Target, BolA-like protein 1 from Rhabditida (possibly a single domain): MNTSKEGSVARAIHEKLHSFFSPIHLEVVCESYMHNVPKGSEKHFRVQIVSEKFEGCSVIQRHRLVNSCLADELSGHVHALRIDAIPPSKWMGQKTPESPHCRGGGGL

Starting minibinder: DDDDEEERFLLLMDFFYNEMEIFEILYESGDSNAELAEKLLNIFEYRVRIAAKSNPKEADFIEEIFSIYYRKLKELYEKIKKKQQ

Computed backbone of the complex, before any changes:
């Protein structure tokens, strides 16, 4: 049974983004499982990140921030990043304009 | 207009993501196609120039990040071309 450190690149990306952006939500997904690359290859990633650091930034500026944070990874092992960088004011719509403190009742 | 520029940028990021996948397929298959890879590389370079012209405030970033991506694609293109020889 092979329990190698799958996702070690994903973990490094996650740690860097978490440290720099202090995100409300962070999801890092390896997409290299497609049939044209070996399983366990960590070259293609999708990132969804929600951070106050994106407030007041254009989409391009948010991408600049993320790509600058991950410059070493992009220069090395990572072939491609798909980035969804969202300010909290635009995420999911759970915040209402009339309520300064909204706690959605979507308990599961 | 700003929405159009952002949409073009996002489409260019998706285009690169897909193009990188295509080049990886071309390299790993025994059926290399350097002509297709060259055409795709030229299209990518052209689209980067258009994106930078369309957004002069962010042109330095657009050119910088896509030069990194262009280098990665170019390296794979050269490998594909060598396998075809």
């Amino acid at each position: 049974m092979n329990t190698s450190k799958e996702g070690s690149v994903a973990r490094a990306i996650h740690e860097k983004l978490h440290s720099f952006f202090s995100p409300i939500h962070l999801e890092v997904v390896c997409e290299s499982y497609m049939h044209n690359v070996p399983k366990g290859s960590e070259k293609h990633f999708r990132v969804q990140i929600v951070s106050e650091k994106f407030e007041g930034c254009s989409v391009i500026q948010r991408h600049r921030l993320v790509n600058s944070c991950l410059a070493d990874e992009l220069s090395g092992h990572v072939h491609a990043l798909r980035i969804d960088a969202i300010p909290p004011s635009k995420w999911m719509g759970q915040k209402t304009p009339e309520s300064p403190h909204c706690r959605g009742g979507g308990g599961l | 207009d700003d929405d159009d520029e952002e949409e073009r940028f996002l489409l260019l990021m998706d285009f690169f993501y897909n193009e990188m996948e295509i080049f990886e397929i071309l390299y790993e298959s025994g059926d290399s196609n350097a002509e297709l890879a060259e055409k795709l590389l030229n299209i990518f370079e052209y689209r980067v120039r258009i994106a930078a012209k369309s957004n002069p405030k962010e042109a330095d970033f657009i050119e910088e990040i896509f030069s990194i991506y262009y280098r990665k694609l170019k390296e794979l293109y050269e490998k594909i071309k060598k396998k075809q020889q």

The target site spans a helical face (Val59, Ile60, His63, Arg64, Asn67), a strand surface (His44, Ala80, Leu81, Arg82) and nearby loops (Glu31, His79). The binder meets it mainly through helices 1 and 3. All structures and binding outcomes here are computer predictions, not measurements. Each round modifies the baseline, the best design so far, and substitutions always refer to the binder.

Round 1 applies E21A+E24G to helix 1. Glu21 grazes target His44, while Glu24 hydrogen-bonds to His44 and His79. The variant is predicted to roughly match the baseline, which stays. The small replacements only brush target His35 and Asn36, so the Glu24 hydrogen bonds appear dispensable.

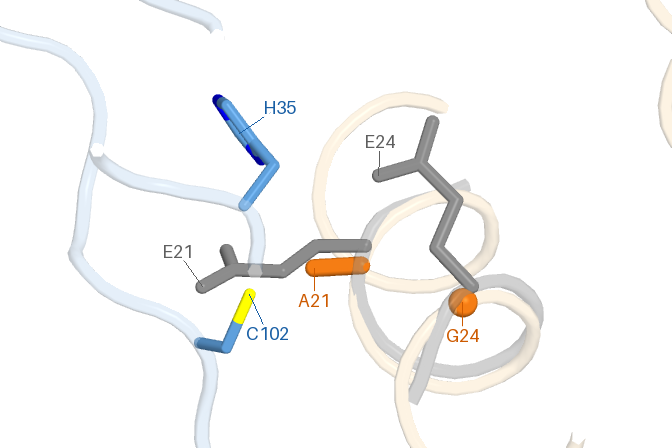
E21A+E24G near target His35 and Cys102, with the old binder overlaid on the new pose (old side chains gray, new orange, target residues blue). In every panel, a dashed line is a polar contact in that particular model; the discussion ignores those that don't recur across predictions.

Round 2 applies E6N+I68V. Glu6 lies against target Val59 and hydrogen-bonds to its backbone; Ile68 grazes target Leu74. The complex is expected to form about as readily, and neither substitution is kept. Asn6 retains the packing without the hydrogen bond, suggesting that this bond contributes little.

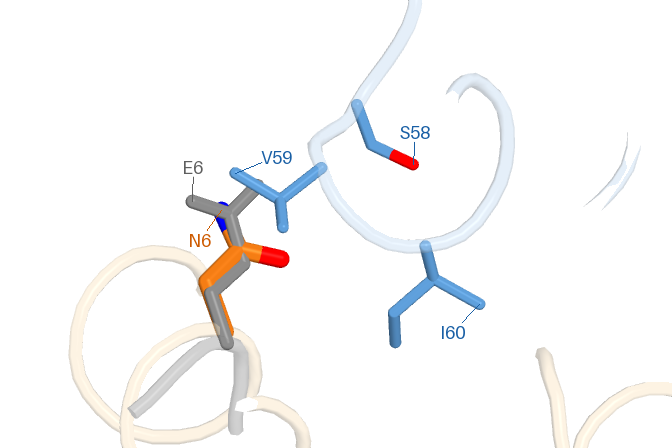
E6N beside target Ser58, Val59 and Ile60.

Round 3 applies E6L+M20L+E24Q. Glu6 contacts target Val59, and Met20 and Glu24 both contact target His44 and His79. Predicted affinity decreases relative to the baseline. No reliable pose emerges, leaving the cause open, although branched leucine may fit less easily than flexible methionine.

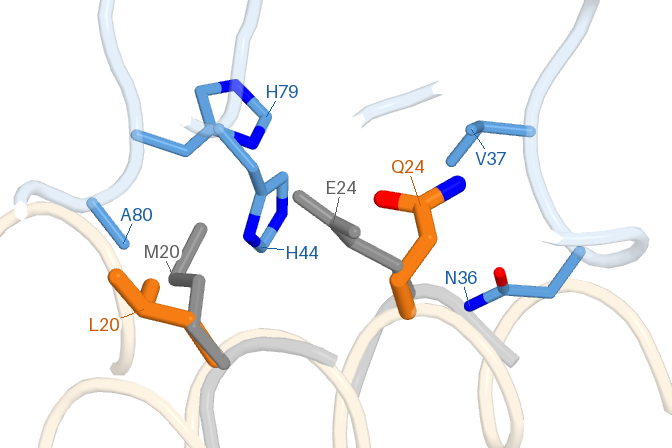
M20L+E24Q overlaid on the earlier pose, near target His44, His79 and Ala80.

Round 4 applies F9R+F16I+E58A. Phe9 rests on target Ile60 and His63, Phe16 on Ala80, and the loop residue Glu58 forms a salt bridge with target Arg64. The variant is predicted to be strongly affinity-lowering. Its pose is uncertain, but placing a charge on a hydrophobic patch while removing a salt bridge is plausibly costly.

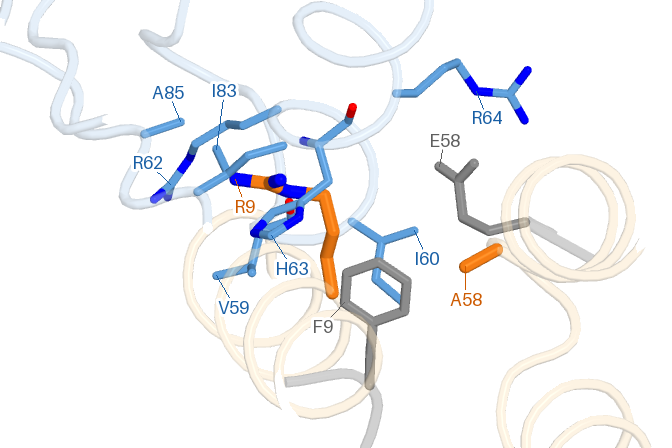
F9R+E58A overlaid on the earlier pose, near target Ile60, His63 and Arg64.

Round 5 applies E24Y+I25N. Glu24 hydrogen-bonds to target His44 and His79, whereas Ile25 has no stable contact. Modelled binding holds roughly steady, and the baseline stays. Tyr24 lies against target Val37, Lys43 and His79, so ring packing seems an acceptable exchange for the hydrogen bonds.

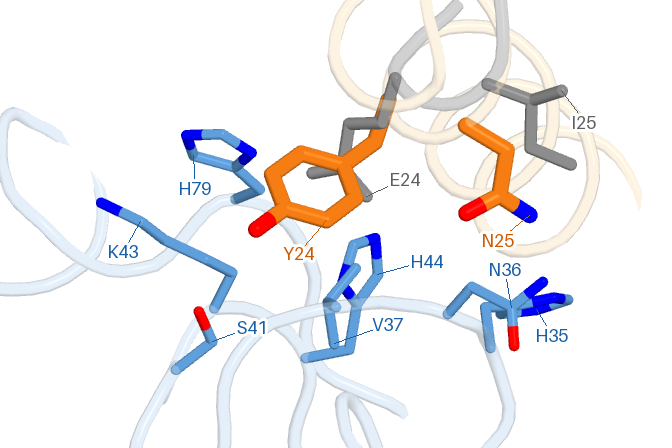
E24Y+I25N near target Val37, Lys43, His44 and His79.

Round 6 applies E58K+I65Q+K72L. Glu58 pairs with target Arg64, Ile65 rests on target Asn67, and Lys72 hydrogen-bonds to the target backbone at Leu74, Gly76 and Val78. Predicted binding gets much worse, and the complex cannot be placed with confidence. Lys58 would probably repel Arg64, and leucine has no amine to offer the backbone carbonyls.

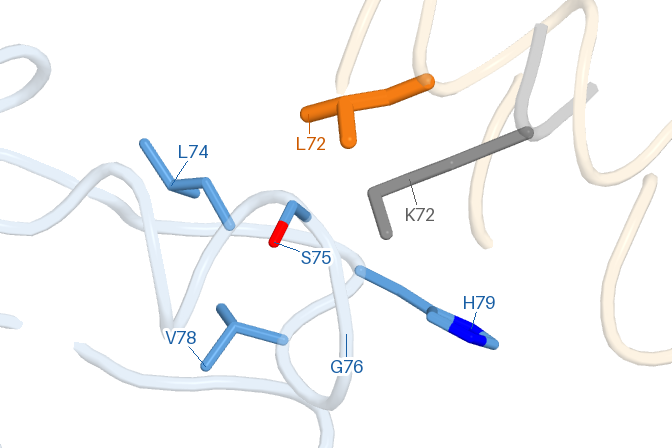
K72L beside target Leu74, Gly76, Val78 and His79.

Round 7 applies M13K+K72N. Met13 grazes target His63 and Leu81, while Lys72 engages the Leu74–Val78 backbone. The baseline is predicted to remain the better binder. Lys13 packs against His63, but Asn72 makes only glancing contact, probably being too short to replace the lysine hydrogen bonds.

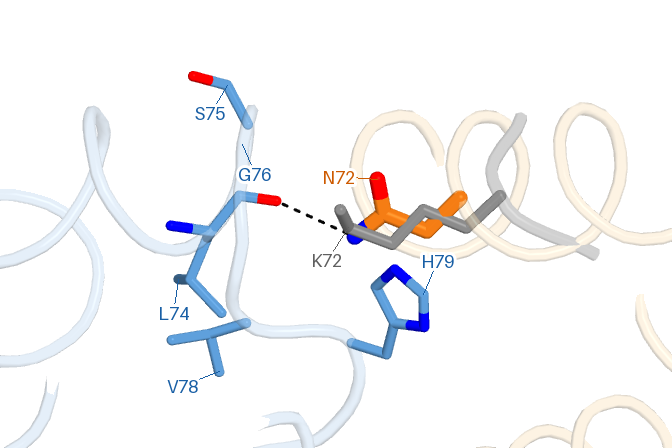
K72N beside target Leu74, Gly76, Val78 and His79.

Round 8 applies L10I+N18Q+E58L. Leu10 rests on target Val59, Asn18 grazes Arg82, and Glu58 contacts Ile60 and Arg64. The complex is expected to form less readily. Ile10 additionally reaches target His63, and Gln18 has no lasting contact. Leu58 still covers Ile60 but cannot pair with Arg64, which may contribute to the decline.

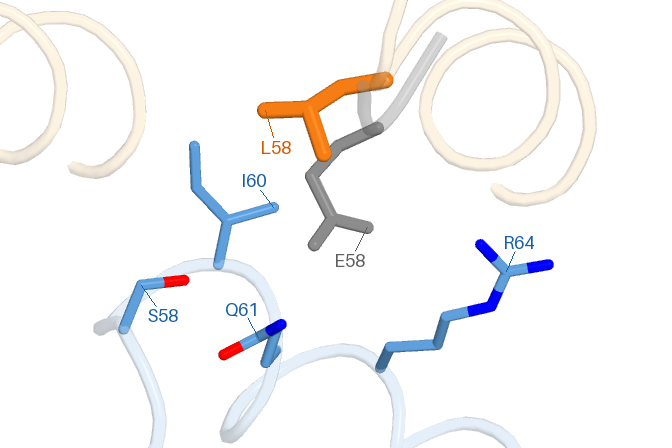
E58L near target Ile60 and Arg64.

Round 9 applies F9H+Y17W+I65L. Phe9 contacts target Ile60 and His63, and Ile65 contacts Asn67. Tyr17 lies across the target strands and hydrogen-bonds to Glu31. Computed affinity decreases. In a shifted pose, Trp17 touches a wider surface but hydrogen-bonds to target His35 instead, while His9 leaves His63 and Leu65 nearly leaves Asn67. Broader contact apparently does not make up for these losses.

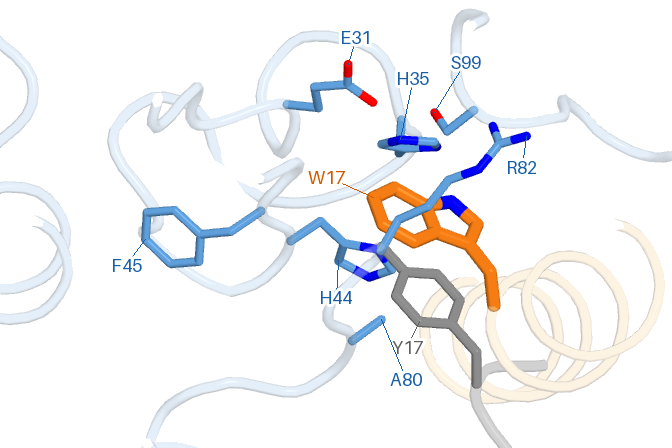
Y17W among target Glu31, His35, His44 and Arg82.

Round 10 applies E21R+E24W. Glu21 grazes target His44, and Glu24 hydrogen-bonds to His44 and His79. The variant is predicted to be affinity-enhancing and becomes the baseline. Trp24 packs against target Lys43, His44 and His79, while Arg21 contacts His44 and Cys102 and hydrogen-bonds to the Pro100 backbone. The pose shifts, bringing binder Tyr17 onto target Phe45. A broad indole and a long arginine plausibly cover this histidine-rich edge better, though their contributions are not separated.

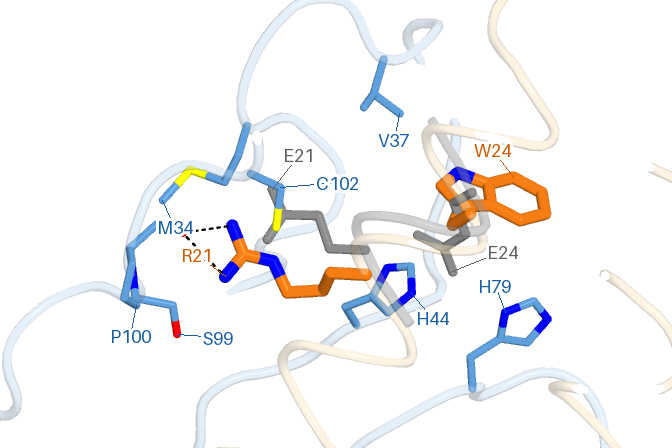
E21R+E24W near target His44, His79, Pro100 and Cys102, with the old binder overlaid on the new pose.

Round 11 applies R21K+L36F+F61I. Arg21 contacts target His44, Pro100 and Cys102; Leu36 has no stable contact; Phe61 rests on target His63, Arg64 and Asn67. Modelled binding holds about level, and the baseline stays. The pose shifts, with Lys21 on target Tyr33 and Ile61 on Ile60 and Arg64. The salt bridges from binder Glu58 and Asp60 to Arg64 disappear, perhaps offset by new packing from binder Ile62 and Glu64.

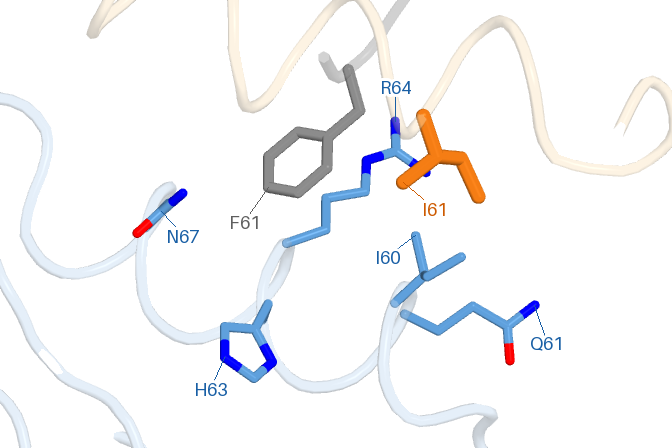
F61I near target Ile60, His63, Arg64 and Asn67.

Round 12 applies Y17N+L76R. Tyr17 spans the target strands and hydrogen-bonds to Glu31, while Leu76 rests on target His79. Predicted binding gets worse. Arg76 hydrogen-bonds to His79, but Asn17 reaches only target Arg82, probably leaving much of the strand surface uncovered.

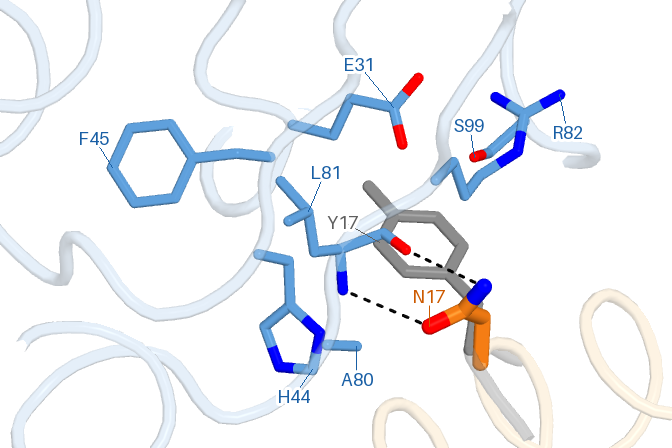
Y17N among target Glu31, His44, Phe45 and Arg82.

Round 13 applies I65D+Y69Q to helix 3. Ile65 contacts target Asn67; Tyr69 lies on target Leu74, His79 and Ala80 and hydrogen-bonds to the Leu81 backbone. The baseline is predicted to be by far the better binder. Asp65 hydrogen-bonds to Asn67, but Gln69 disengages and the Arg64 salt bridges are lost. Replacing both packing side chains with polar ones likely unsettles this helix on the target.

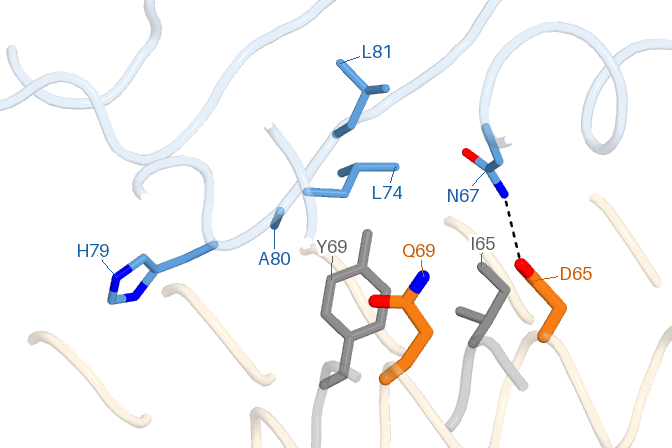
I65D+Y69Q near target Asn67, Leu74, His79 and Leu81.

Round 14 applies N18E+E28S. Asn18 brushes target Ser99, Pro100 and Cys102, and Glu28 contacts Pro38. The complex is expected to form about as readily, so the baseline stays. Glu18 only grazes target Arg82, and Ser28 brushes Asn36 and Pro38, consistent with both positions being peripheral.

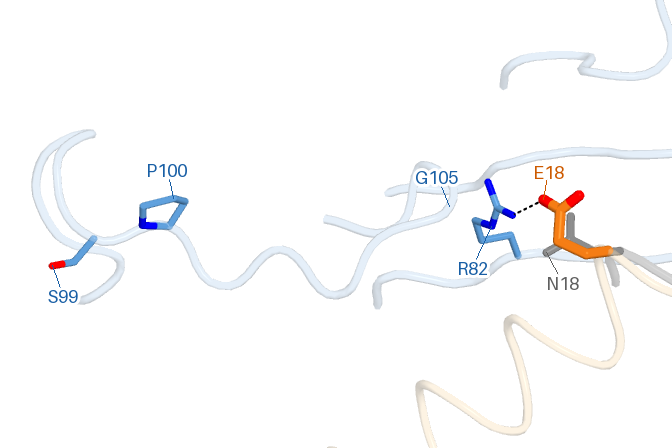
N18E near target Arg82, Ser99 and Pro100.

Round 15 applies E6D+E28V+E58D. Glu6 contacts target Val59, Glu28 contacts Pro38, and Glu58 contacts Ile60 and pairs with Arg64. Predicted affinity increases, and all three substitutions are carried forward. Both aspartates keep their partners, while Val28 settles against target Met34. Shorter, less flexible acids or the new hydrophobic contact could be responsible.

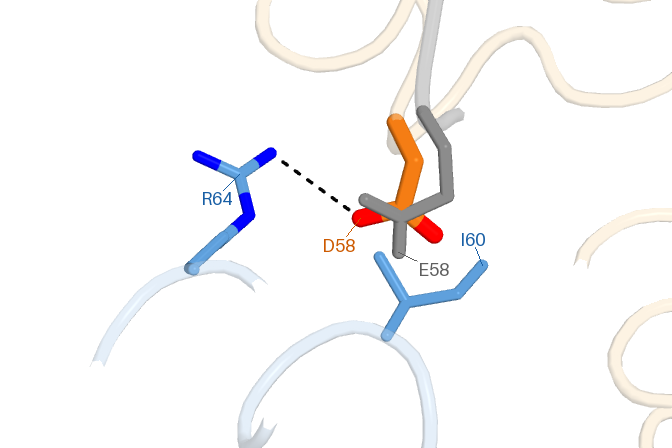
E58D beside target Ile60 and Arg64.

Round 16 applies M20L+L76Q. Met20 rests on target His79 and Ala80, and Leu76 also contacts His79. The variant is predicted to be affinity-lowering. Leu20 keeps only Ala80, and Gln76 makes no stable contact, so reduced packing around His79 is the likely cause.

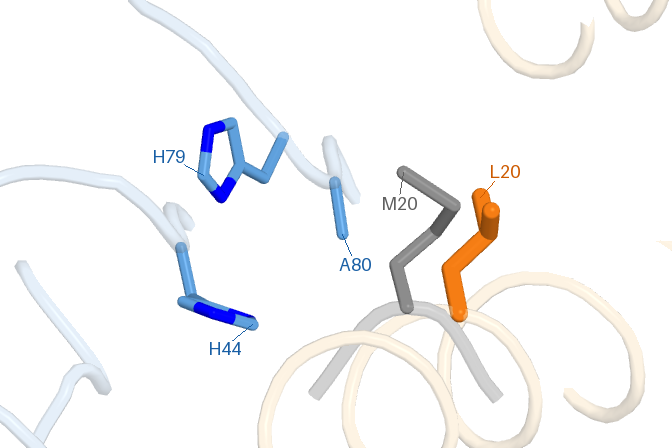
M20L near target His44, His79 and Ala80.

Round 17 applies I25A+V48T. Ile25 now contacts target Met34 and Cys102, whereas Val48, in helix 2, has no stable contact. Modelled binding improves, and the variant becomes the baseline. Neither new residue steadily touches the target, so the contacts do not explain the gain.

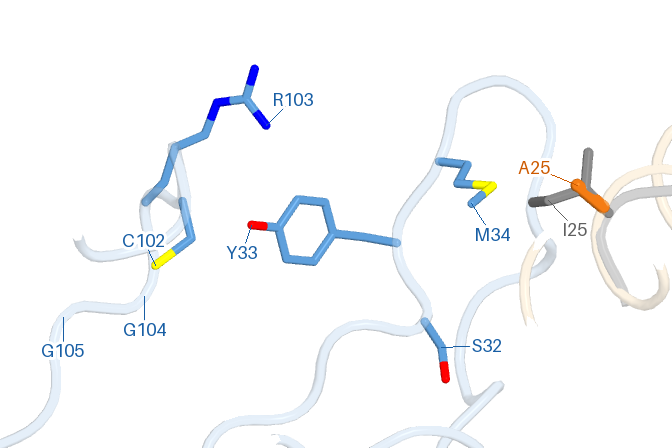
I25A near target Tyr33, Met34 and Cys102.

The best design carries E6D+E21R+E24W+I25A+E28V+V48T+E58D and is predicted, with a confidently modelled interface, to bind far better than the starting sequence: DDDDEDERFLLLMDFFYNEMRIFWALYVSGDSNAELAEKLLNIFEYRTRIAAKSNPKDADFIEEIFSIYYRKLKELYEKIKKKQQ

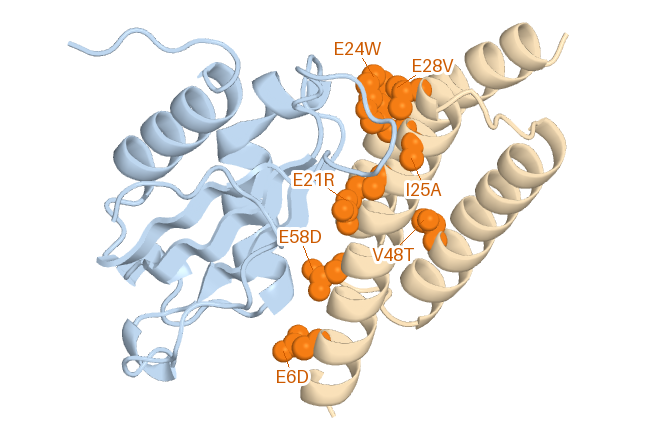
The final complex, with the target pale blue, the binder pale orange and side chains that differ from the start as orange spheres.

The predictions favor a binder that covers both the helical face and the strand surface, although grouped substitutions make each positional preference an inference. On the helical face, they favor Phe9 and Leu10 around target Val59, Ile65 on Asn67, and a hydrophobic residue at 61 against Ile60 and Arg64. An acid at 58 complements target Arg64, although a shifted pose can manage without that salt bridge.

Across the strands, they favor Tyr17, which combines ring packing with a hydrogen bond to target Glu31, and Tyr69, which bonds to the Leu81 backbone. Met20, Trp24 and Leu76 enclose target His79. Arg21 contacts target His44 and, in the final model, the Glu31 backbone, while the long amine-tipped Lys72 reaches the Leu74–Val78 backbone. Binder positions 6, 18, 25 and 28 appear more tolerant.

The predictions disfavor removing or reversing the charge at 58, replacing Lys72 with a shorter neutral residue, placing leucine at 20, exchanging Tyr17 for tryptophan or asparagine, and putting more polar side chains at 9, 65, 69 or 76.